The target is glutaredoxin from Chlorovirus.

Target sequence: MSFKLFVRPGCPYSTKAKRELTKHGKKYISVSCKDVDDLKAKLKEHKLRIPKVLTFPRVYNGSRLIGGCDDLVKHLRK

Starting antibody Fv, numbered sequentially along each chain: VH: QVQLVQSGAEVKKPGASVKVSCKAFGYTFTDYDIHWVRQAPGQGLEWVGWIFPSNGRTRYAQKFQGRVTMTRDTSISTAYMELSRLRSDDTAVYYCARENVFRLRGFDSWGQGTMVTVSS VL: DIQMTQSPSSVSASVGDRVTIACQASQYISFGLNWYQQRPGKAPQLLIYAASKLQSGVPSRFSGSGSGTDFTLTINSLQPEDFATYYCQQDIGLIFTFGGGTKLEIK

The two are predicted to dock like this:
Amino acid sequence: MSFKLFVRPGCPYSTKAKRELTKHGKKYISVSCKDVDDLKAKLKEHKLRIPKVLTFPRVYNGSRLIGGCDDLVKHLRK
Amino acid sequence: QVQLVQSGAEVKKPGASVKVSCKAFGYTFTDYDIHWVRQAPGQGLEWVGWIFPSNGRTRYAQKFQGRVTMTRDTSISTAYMELSRLRSDDTAVYYCARENVFRLRGFDSWGQGTMVTVSS
Amino acid sequence: DIQMTQSPSSVSASVGDRVTIACQASQYISFGLNWYQQRPGKAPQLLIYAASKLQSGVPSRFSGSGSGTDFTLTINSLQPEDFATYYCQQDIGLIFTFGGGTKLEIK
């Protein structure tokens, strides 16, 4: 298990990110976050660095920040 | 310029199979999903499924599970949809369409459509 | 599955009119809603994506609005070439669904 997605419920880009991981056969855990403050708390709980950009989704592969949905799309097509 | 060109019209008997092709031009075929959408005469659009050409993964609408197979040949940038055990209510125009995978940008290019007629 | 309901099923209007077409989702889809135009005998073409974004090459008389479950397509100053059927479509899930379509007939 290597991907973690920090998402806000109802966010279309969070949904797109999950769809992209499914297309590429990647396993992931989805962590629901209420807002940016909750995102920071959840990242700390998961022992992940707080990124400079705090928008949804935030995508990690292990401890490595991938970024948002578009960054994930690019990452998966390398 | 992006273009999707489909195979020609088919006439089939009930119980047969049909395989429709969709050749892609003007972009990197393996970067974008191909969707199949059908339209019975005088009816609306019905989503059939998608294929991701890079690895061949598919997702089908429940209605078509067990009867549809989507494949591709990346060497000739071509997607295929095969529908088996045809019935008269499978008579429709079948479209392929490209989904932009960056952001939610819909189906930005469509094939011209392939008429499949199923009659006894 | 997310059901998409369009209204009206058909509308008749004159050149120069302003026409509004509605689309309602059975579940919250935020802005994951696209609009397509299909002229008789032709493949559909993308008009609007992400509820309100105009696809390249689409005339500015077309606009989209809404978020959540209720969306509209507006055609300002209707032209003869706008005679077509219009479909909404959600793309937020793993499976996609279309509305039933709205046929626009020009007098």
């Amino acid at each position: 298990m290597s991907f973690k997605l920090f998402v806000r419920p109802g966010c279309p880009y969070s949904t797109k990110a999950k769809r992209e991981l499914t297309k590429h056969g990647k396993k992931y855990i989805s962590v629901s976050c209420k807002d940016v403050d909750d995102l920071k708390a959840k990242l700390k709980e998961h022992k992940l660095r707080i990124p400079k950009v705090l928008t949804f989704p935030r995508v990690y592969n292990g401890s490595r920040l991938i970024g948002g949905c578009d960054d994930l799309v690019k990452h998966l097509r390398k | 310029q992006v273009q999707l060109v489909q195979s020609g019209a088919e006439v089939k008997k009930p119980g047969a199979s049909v395989k429709v092709s969709c050749k892609a031009f003007g972009y990197t075929f393996t970067d974008y999903d191909i969707h199949w959408v059908r339209q019975a005469p005088g009816q609306g659009l019905e989503w059939v499924g998608w294929i991701f050409p890079s690895n061949g993964r598919t997702r089908y609408a429940q209605k078509f599970q067990g009867r549809v197979t989507m494949t591709r040949d990346t060497s000739i940038s071509t997607a295929y949809m095969e529908l088996s055990r045809l019935r008269s209510d499978d008579t429709a125009v079948y479209y392929c369409a490209r989904e932009n995978v960056f952001r939610l940008r819909g189906f930005d290019s469509w094939g011209q459509g392939t008429m499949v007629t199923v009659s006894s | 599955d997310i059901q998409m309901t369009q209204s009206p099923s058909s509308v008749s209007a004159s050149v120069g009119d302003r026409v509004t077409i509605a689309c309602q989702a059975s579940q919250y889809i935020s802005f994951g809603l696209n609009w397509y135009q299909q002229r008789p005998g032709k493949a559909p073409q993308l008009l609007i994506y992400a509820a309100s974004k105009l696809q390249s090459g689409v005339p500015s008389r077309f606009s989209g609005s809404g978020s959540g479950t209720d969306f509209t397509l507006t055609i300002n100053s209707l032209q003869p070439e706008d005679f077509a059927t219009y479909y909404c479509q959600q793309d937020i899930g793993l499976i996609f669904t279309f509305g039933g379509g709205t046929k626009l007939e020009i007098k």

None of these binders was made or assayed; all structures and binding effects are computed predictions.

What happens with the substitution heavy L104→Y in CDR-H3?

Prediction: Computed binding goes down. Leucine rests against target P12 and K16, whereas the tyrosine variant has no reliable bound structure. A larger, more polar ring may fit poorly here. The starting design remains the current lead.

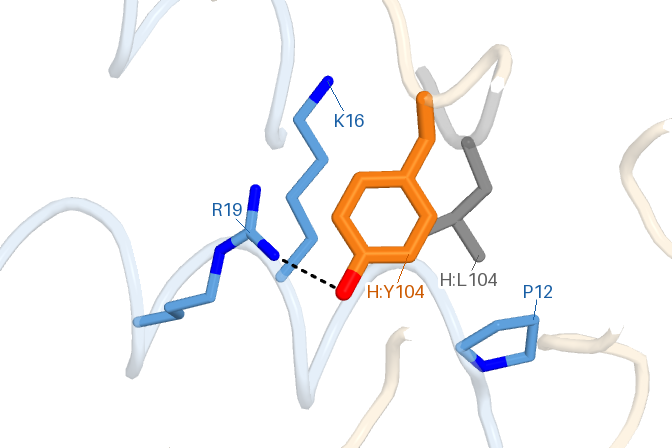
Heavy L104→Y beside target P12, K16 and R19, with the old side chain gray, the new one orange and target residues blue. The close-ups each come from a single predicted structure, whose polar contacts are dashed; the text counts only contacts that most of the models share.

How does light S30→Y, in CDR-L1, compare with the current lead?

Prediction: It underperforms in silico and is dropped. The small serine lies against target P12, and with tyrosine the binding arrangement becomes uncertain. Crowding near the rigid proline ring is a plausible cause.

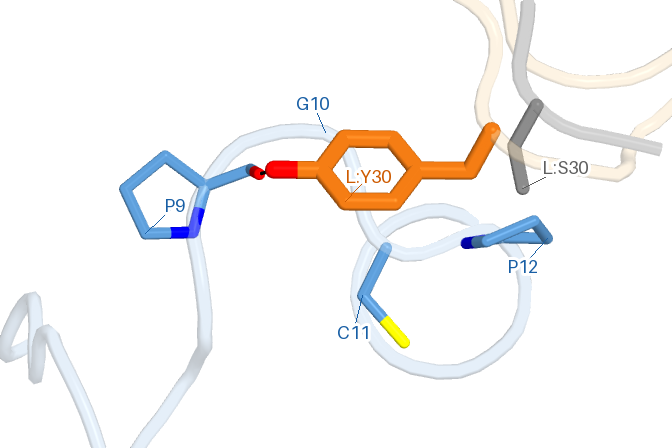
Light S30→Y near target P9, G10, C11 and P12.

What does light G93→Q do in CDR-L3?

Prediction: Computed binding is about the same, so glycine stays. Both residues hydrogen-bond to target R19 through their backbone, an interaction that needs no particular side chain.

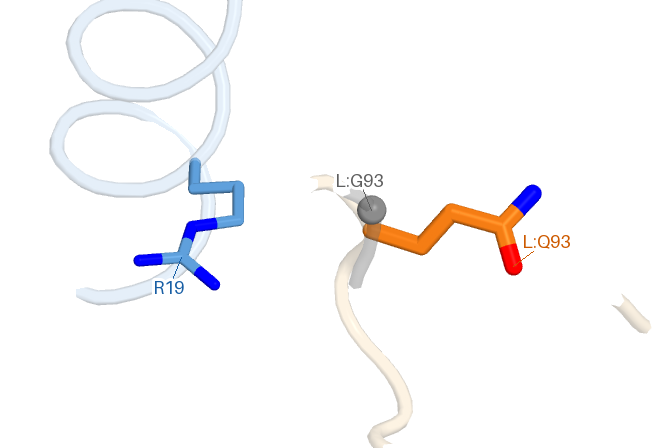
Light G93→Q beside target R19.

What is the effect of light I92→L, next door in CDR-L3?

Prediction: The substitution is predicted to improve binding, and this variant becomes the current lead. Isoleucine touches target P12; leucine keeps that contact and also reaches target T15. Moving the branch point farther from the backbone may let the same hydrophobic bulk fit better in this design.

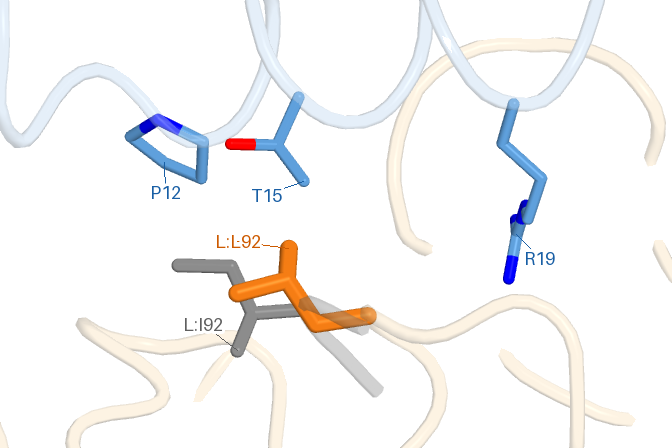
Light I92→L with target P12, T15 and R19.

How does light S30→V fare in CDR-L1?

Prediction: Computed binding goes down sharply, and serine is kept. Serine contacts target P12, but the valine variant cannot be placed on the target with confidence. Since tyrosine also loses ground, the position seems to prefer a small, polar residue.

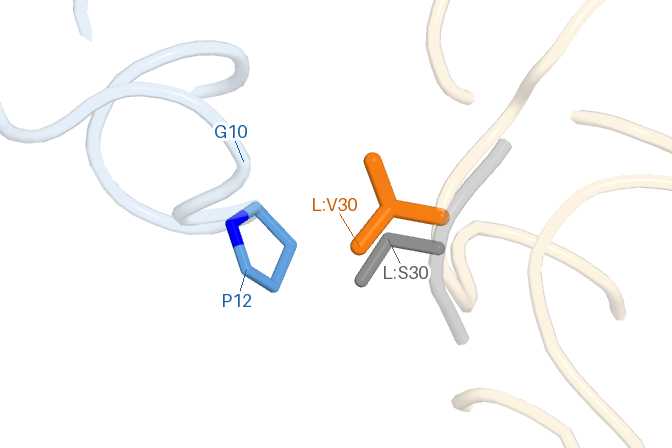
Light S30→V near target G10 and P12.

What follows from heavy V101→N in CDR-H3?

Prediction: This is predicted to impair binding severely, so valine stays. Its backbone hydrogen-bonds to target K16 while its side chain nestles against target V73 and R77. The asparagine variant gives no dependable structure, but a polar amide is probably a poor replacement for that nonpolar packing.

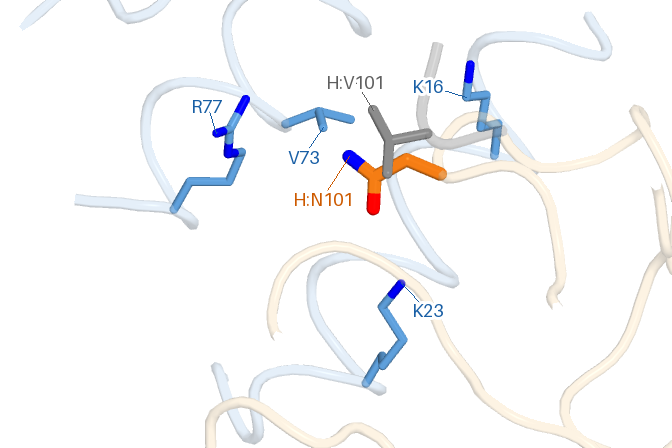
Heavy V101→N among target K16, K23, V73 and R77.

How does light G93→A, in CDR-L3, affect the design?

Prediction: The variant is roughly level with the current lead in silico and is not adopted. Like glutamine, alanine preserves the backbone hydrogen bond to target R19, suggesting that glycine's flexibility is not essential here.

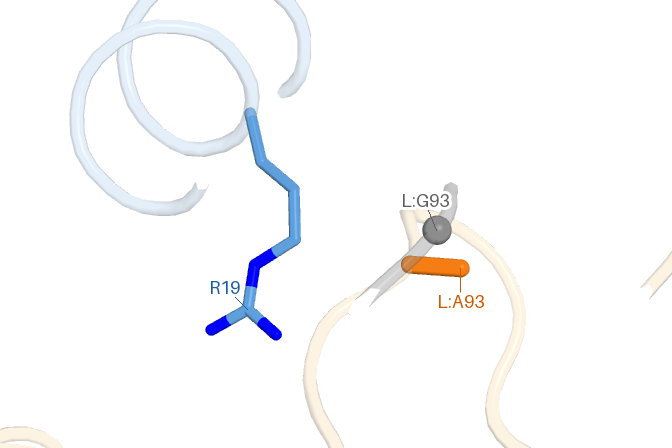
Light G93→A next to target R19.

What happens with heavy R103→G in CDR-H3?

Prediction: Computed binding goes up, and glycine joins light L92 in the current lead. Arginine leans on target Y13 and forms a salt bridge with target D70. Glycine gives up both but keeps the backbone hydrogen bonds to target K16 and D70. The contacts alone do not explain the gain; perhaps glycine lets the loop make those bonds with less strain.

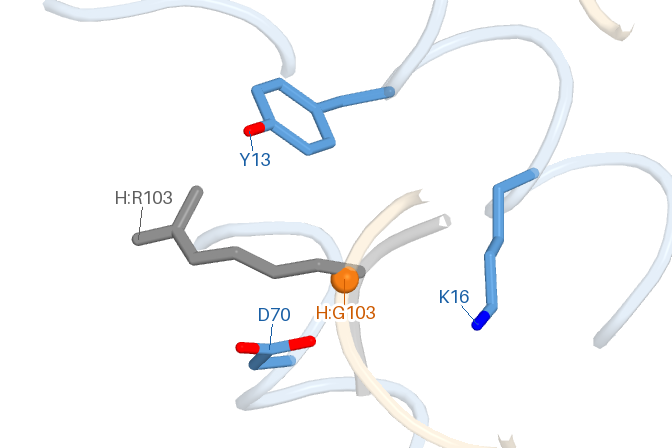
Heavy R103→G with target Y13, K16 and D70.

At the same position, what does heavy G103→Y do?

Prediction: Tyrosine underperforms glycine in silico and is not kept. It lies against target K16, R19 and K23 and hydrogen-bonds to target E20 and K23, but the backbone bonds to target K16 and D70 disappear. Heavy F102 also loses target D70, while heavy L104 and light F31 lose target Y13. The ring appears to win its own contacts by unsettling the surrounding interface.

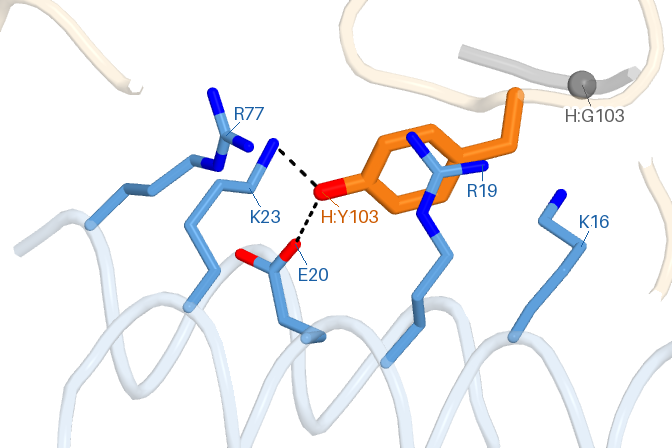
Heavy G103→Y near target K16, R19, E20 and K23, with the old binder overlaid on the new pose.

How does light F96→R, in CDR-L3, perform?

Prediction: It is predicted to impair binding, so phenylalanine remains. The ring only grazes target R19, whereas arginine brings a positive charge close to that positive side chain. Heavy E99 loses its salt bridge to target R19, and heavy D33 no longer packs against target K23. Charge repulsion is the likely cause.

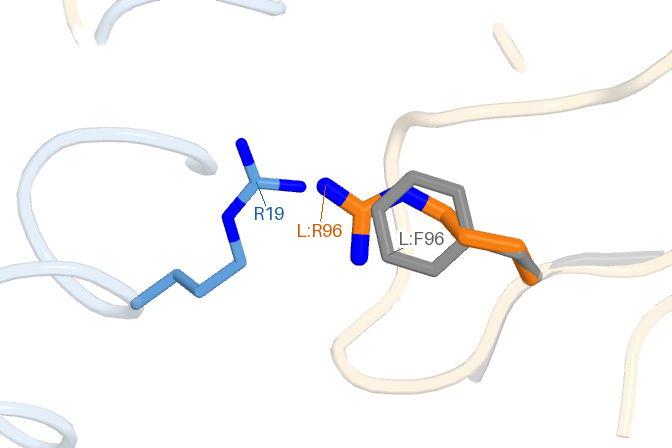
Light F96→R beside target R19, with the old binder overlaid on the new pose.

What is the result of heavy F52→W in CDR-H2?

Prediction: Computed binding goes down, leaving the current lead in place. Phenylalanine contacts target K23 and H24, while tryptophan contacts target H24 and R77. Heavy D33 gains a salt bridge to target R77 but stops packing against target K23. Heavy N55 loses its hydrogen bond to the target K23 backbone, and heavy L104 parts from target K16. The larger ring may push the interface out of register.

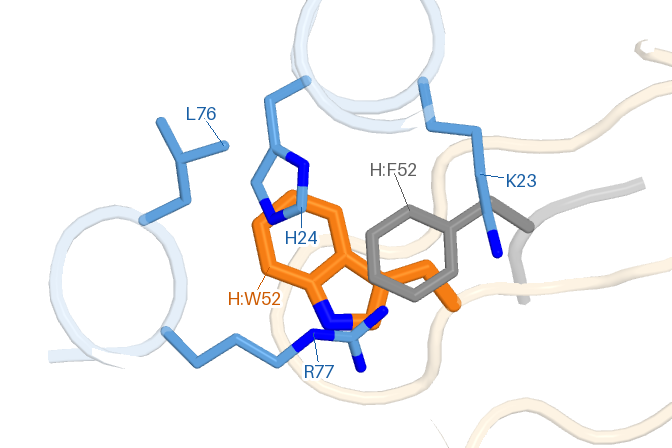
Heavy F52→W among target K23, H24, L76 and R77.

What is the result of heavy F52→I at that same site?

Prediction: This variant outperforms the current lead by a wide margin in silico and replaces it. Isoleucine keeps the contacts with target K23 and H24, while target R77 gains packing from heavy S54 and a salt bridge from heavy D33. Against that, heavy D33 sits near the like charge of target E20 and stops packing against target K23, and heavy N55 loses its bond to that lysine's backbone.

Tryptophan brings the same salt bridge, so the bridge alone is unlikely to explain the gain. A smaller hydrophobic residue may let the loop settle against target R77 without letting go of target K23.

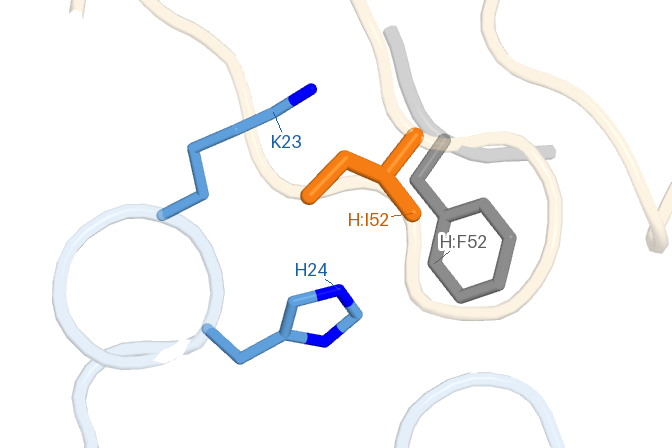
Heavy F52→I with target K23 and H24, the old binder overlaid on the new pose.

What does light G32→F do in CDR-L1?

Prediction: Computed binding holds about steady, and glycine is retained. Glycine has no consistent target contact, whereas phenylalanine reaches target P12 and T15, and heavy E99 is no longer close to the like charge of target E20. However, light S30 and F31 both lose target P12, so the gains and losses may cancel.

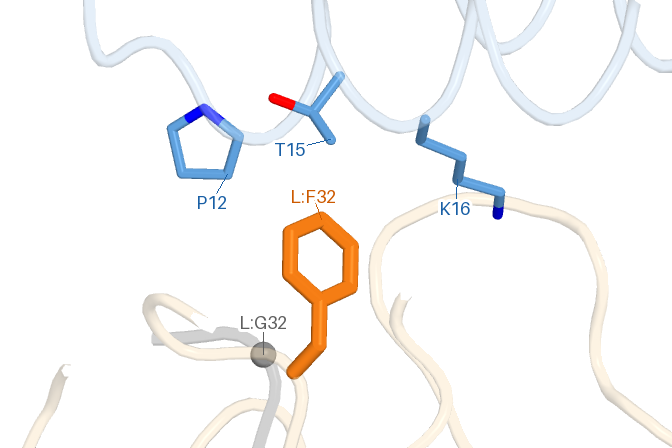
Light G32→F near target P12, T15 and K16.

How does heavy D33→W fare in CDR-H1?

Prediction: It underperforms badly in silico and is discarded. Although close to the negative target E20, aspartate forms salt bridges with target K23 and R77. No trustworthy bound arrangement emerges with tryptophan. The lost charge, the added bulk or both could be responsible.

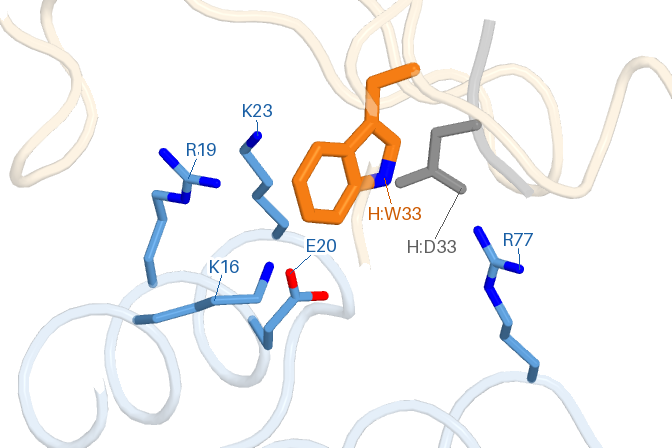
Heavy D33→W among target K16, R19, E20, K23 and R77.

What happens when light L92→I restores the starting residue in CDR-L3?

Prediction: Little changes in computed binding, and leucine stays. Isoleucine keeps target P12 but loses target T15. Leucine's earlier advantage does not show now that heavy positions 52 and 103 have changed, so the value of that contact seems to depend on the rest of the interface.

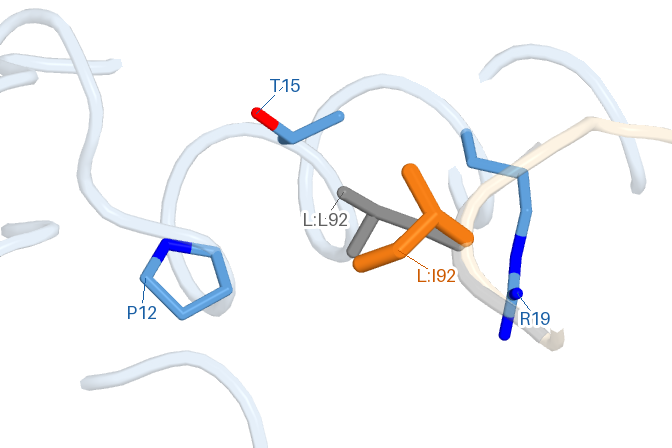
Light L92→I with target P12, T15 and R19.

What is the effect of heavy S54→N in CDR-H2?

Prediction: The variant roughly ties with the current lead in silico, so serine is kept. Both residues rest against target R77, and asparagine adds a hydrogen bond to its backbone. That bond may do little more than replace one with water.

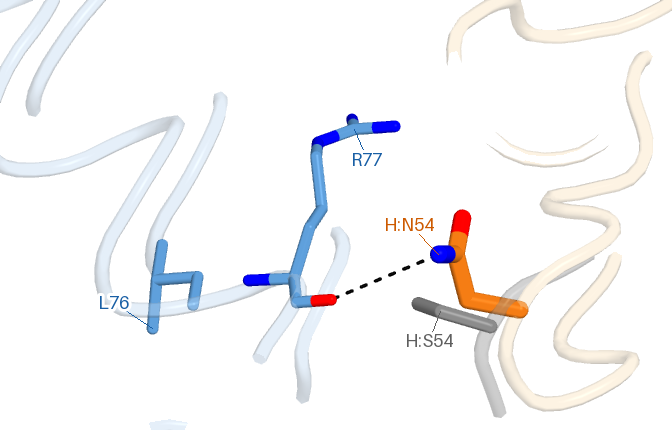
Heavy S54→N beside target L76 and R77.

The best design overall carries heavy F52→I, heavy R103→G and light I92→L. It far outperforms the starting design in silico, and its interface is predicted with confidence.

Final sequence: VH: QVQLVQSGAEVKKPGASVKVSCKAFGYTFTDYDIHWVRQAPGQGLEWVGWIIPSNGRTRYAQKFQGRVTMTRDTSISTAYMELSRLRSDDTAVYYCARENVFGLRGFDSWGQGTMVTVSS VL: DIQMTQSPSSVSASVGDRVTIACQASQYISFGLNWYQQRPGKAPQLLIYAASKLQSGVPSRFSGSGSGTDFTLTINSLQPEDFATYYCQQDLGLIFTFGGGTKLEIK

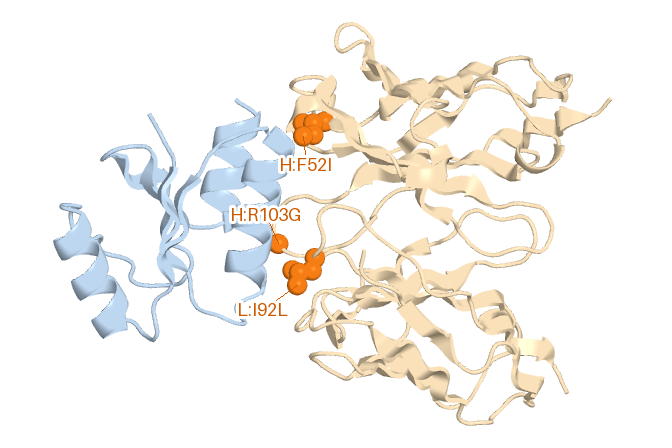
The whole final complex, with the target pale blue, the binder pale orange and the side chains that differ from the start as orange spheres.

The predictions favor a binder that meets this target's basic, largely helical face with acidic side chains, backbone hydrogen bonds and well-fitted hydrophobic groups. Heavy D33 pairs with target K23 and R77, and heavy E99 with target R19 and K23. The backbone of heavy 103 bonds to target K16 and D70, and glycine is the best residue tried there. The backbones of light 91 and 93 hold target R19, with glycine, alanine and glutamine about equal at light 93.

For packing, the predictions favor isoleucine over aromatic rings at heavy 52, against target K23 and H24. Nonpolar valine suits heavy 101, against target V73 and R77, with heavy F102 alongside on target D70, V73 and K74. Around target P12, they favor leucine at heavy 104, a small serine at light 30 and an aliphatic residue at light 92, where leucine matches or beats isoleucine.

The predictions argue against positive charge at light 96 beside target R19, a polar amide at heavy 101, valine or tyrosine at light 30, and large rings at heavy 33, 52, 103 or 104. An added contact does not by itself raise computed binding, especially when it displaces contacts the neighboring residues already make.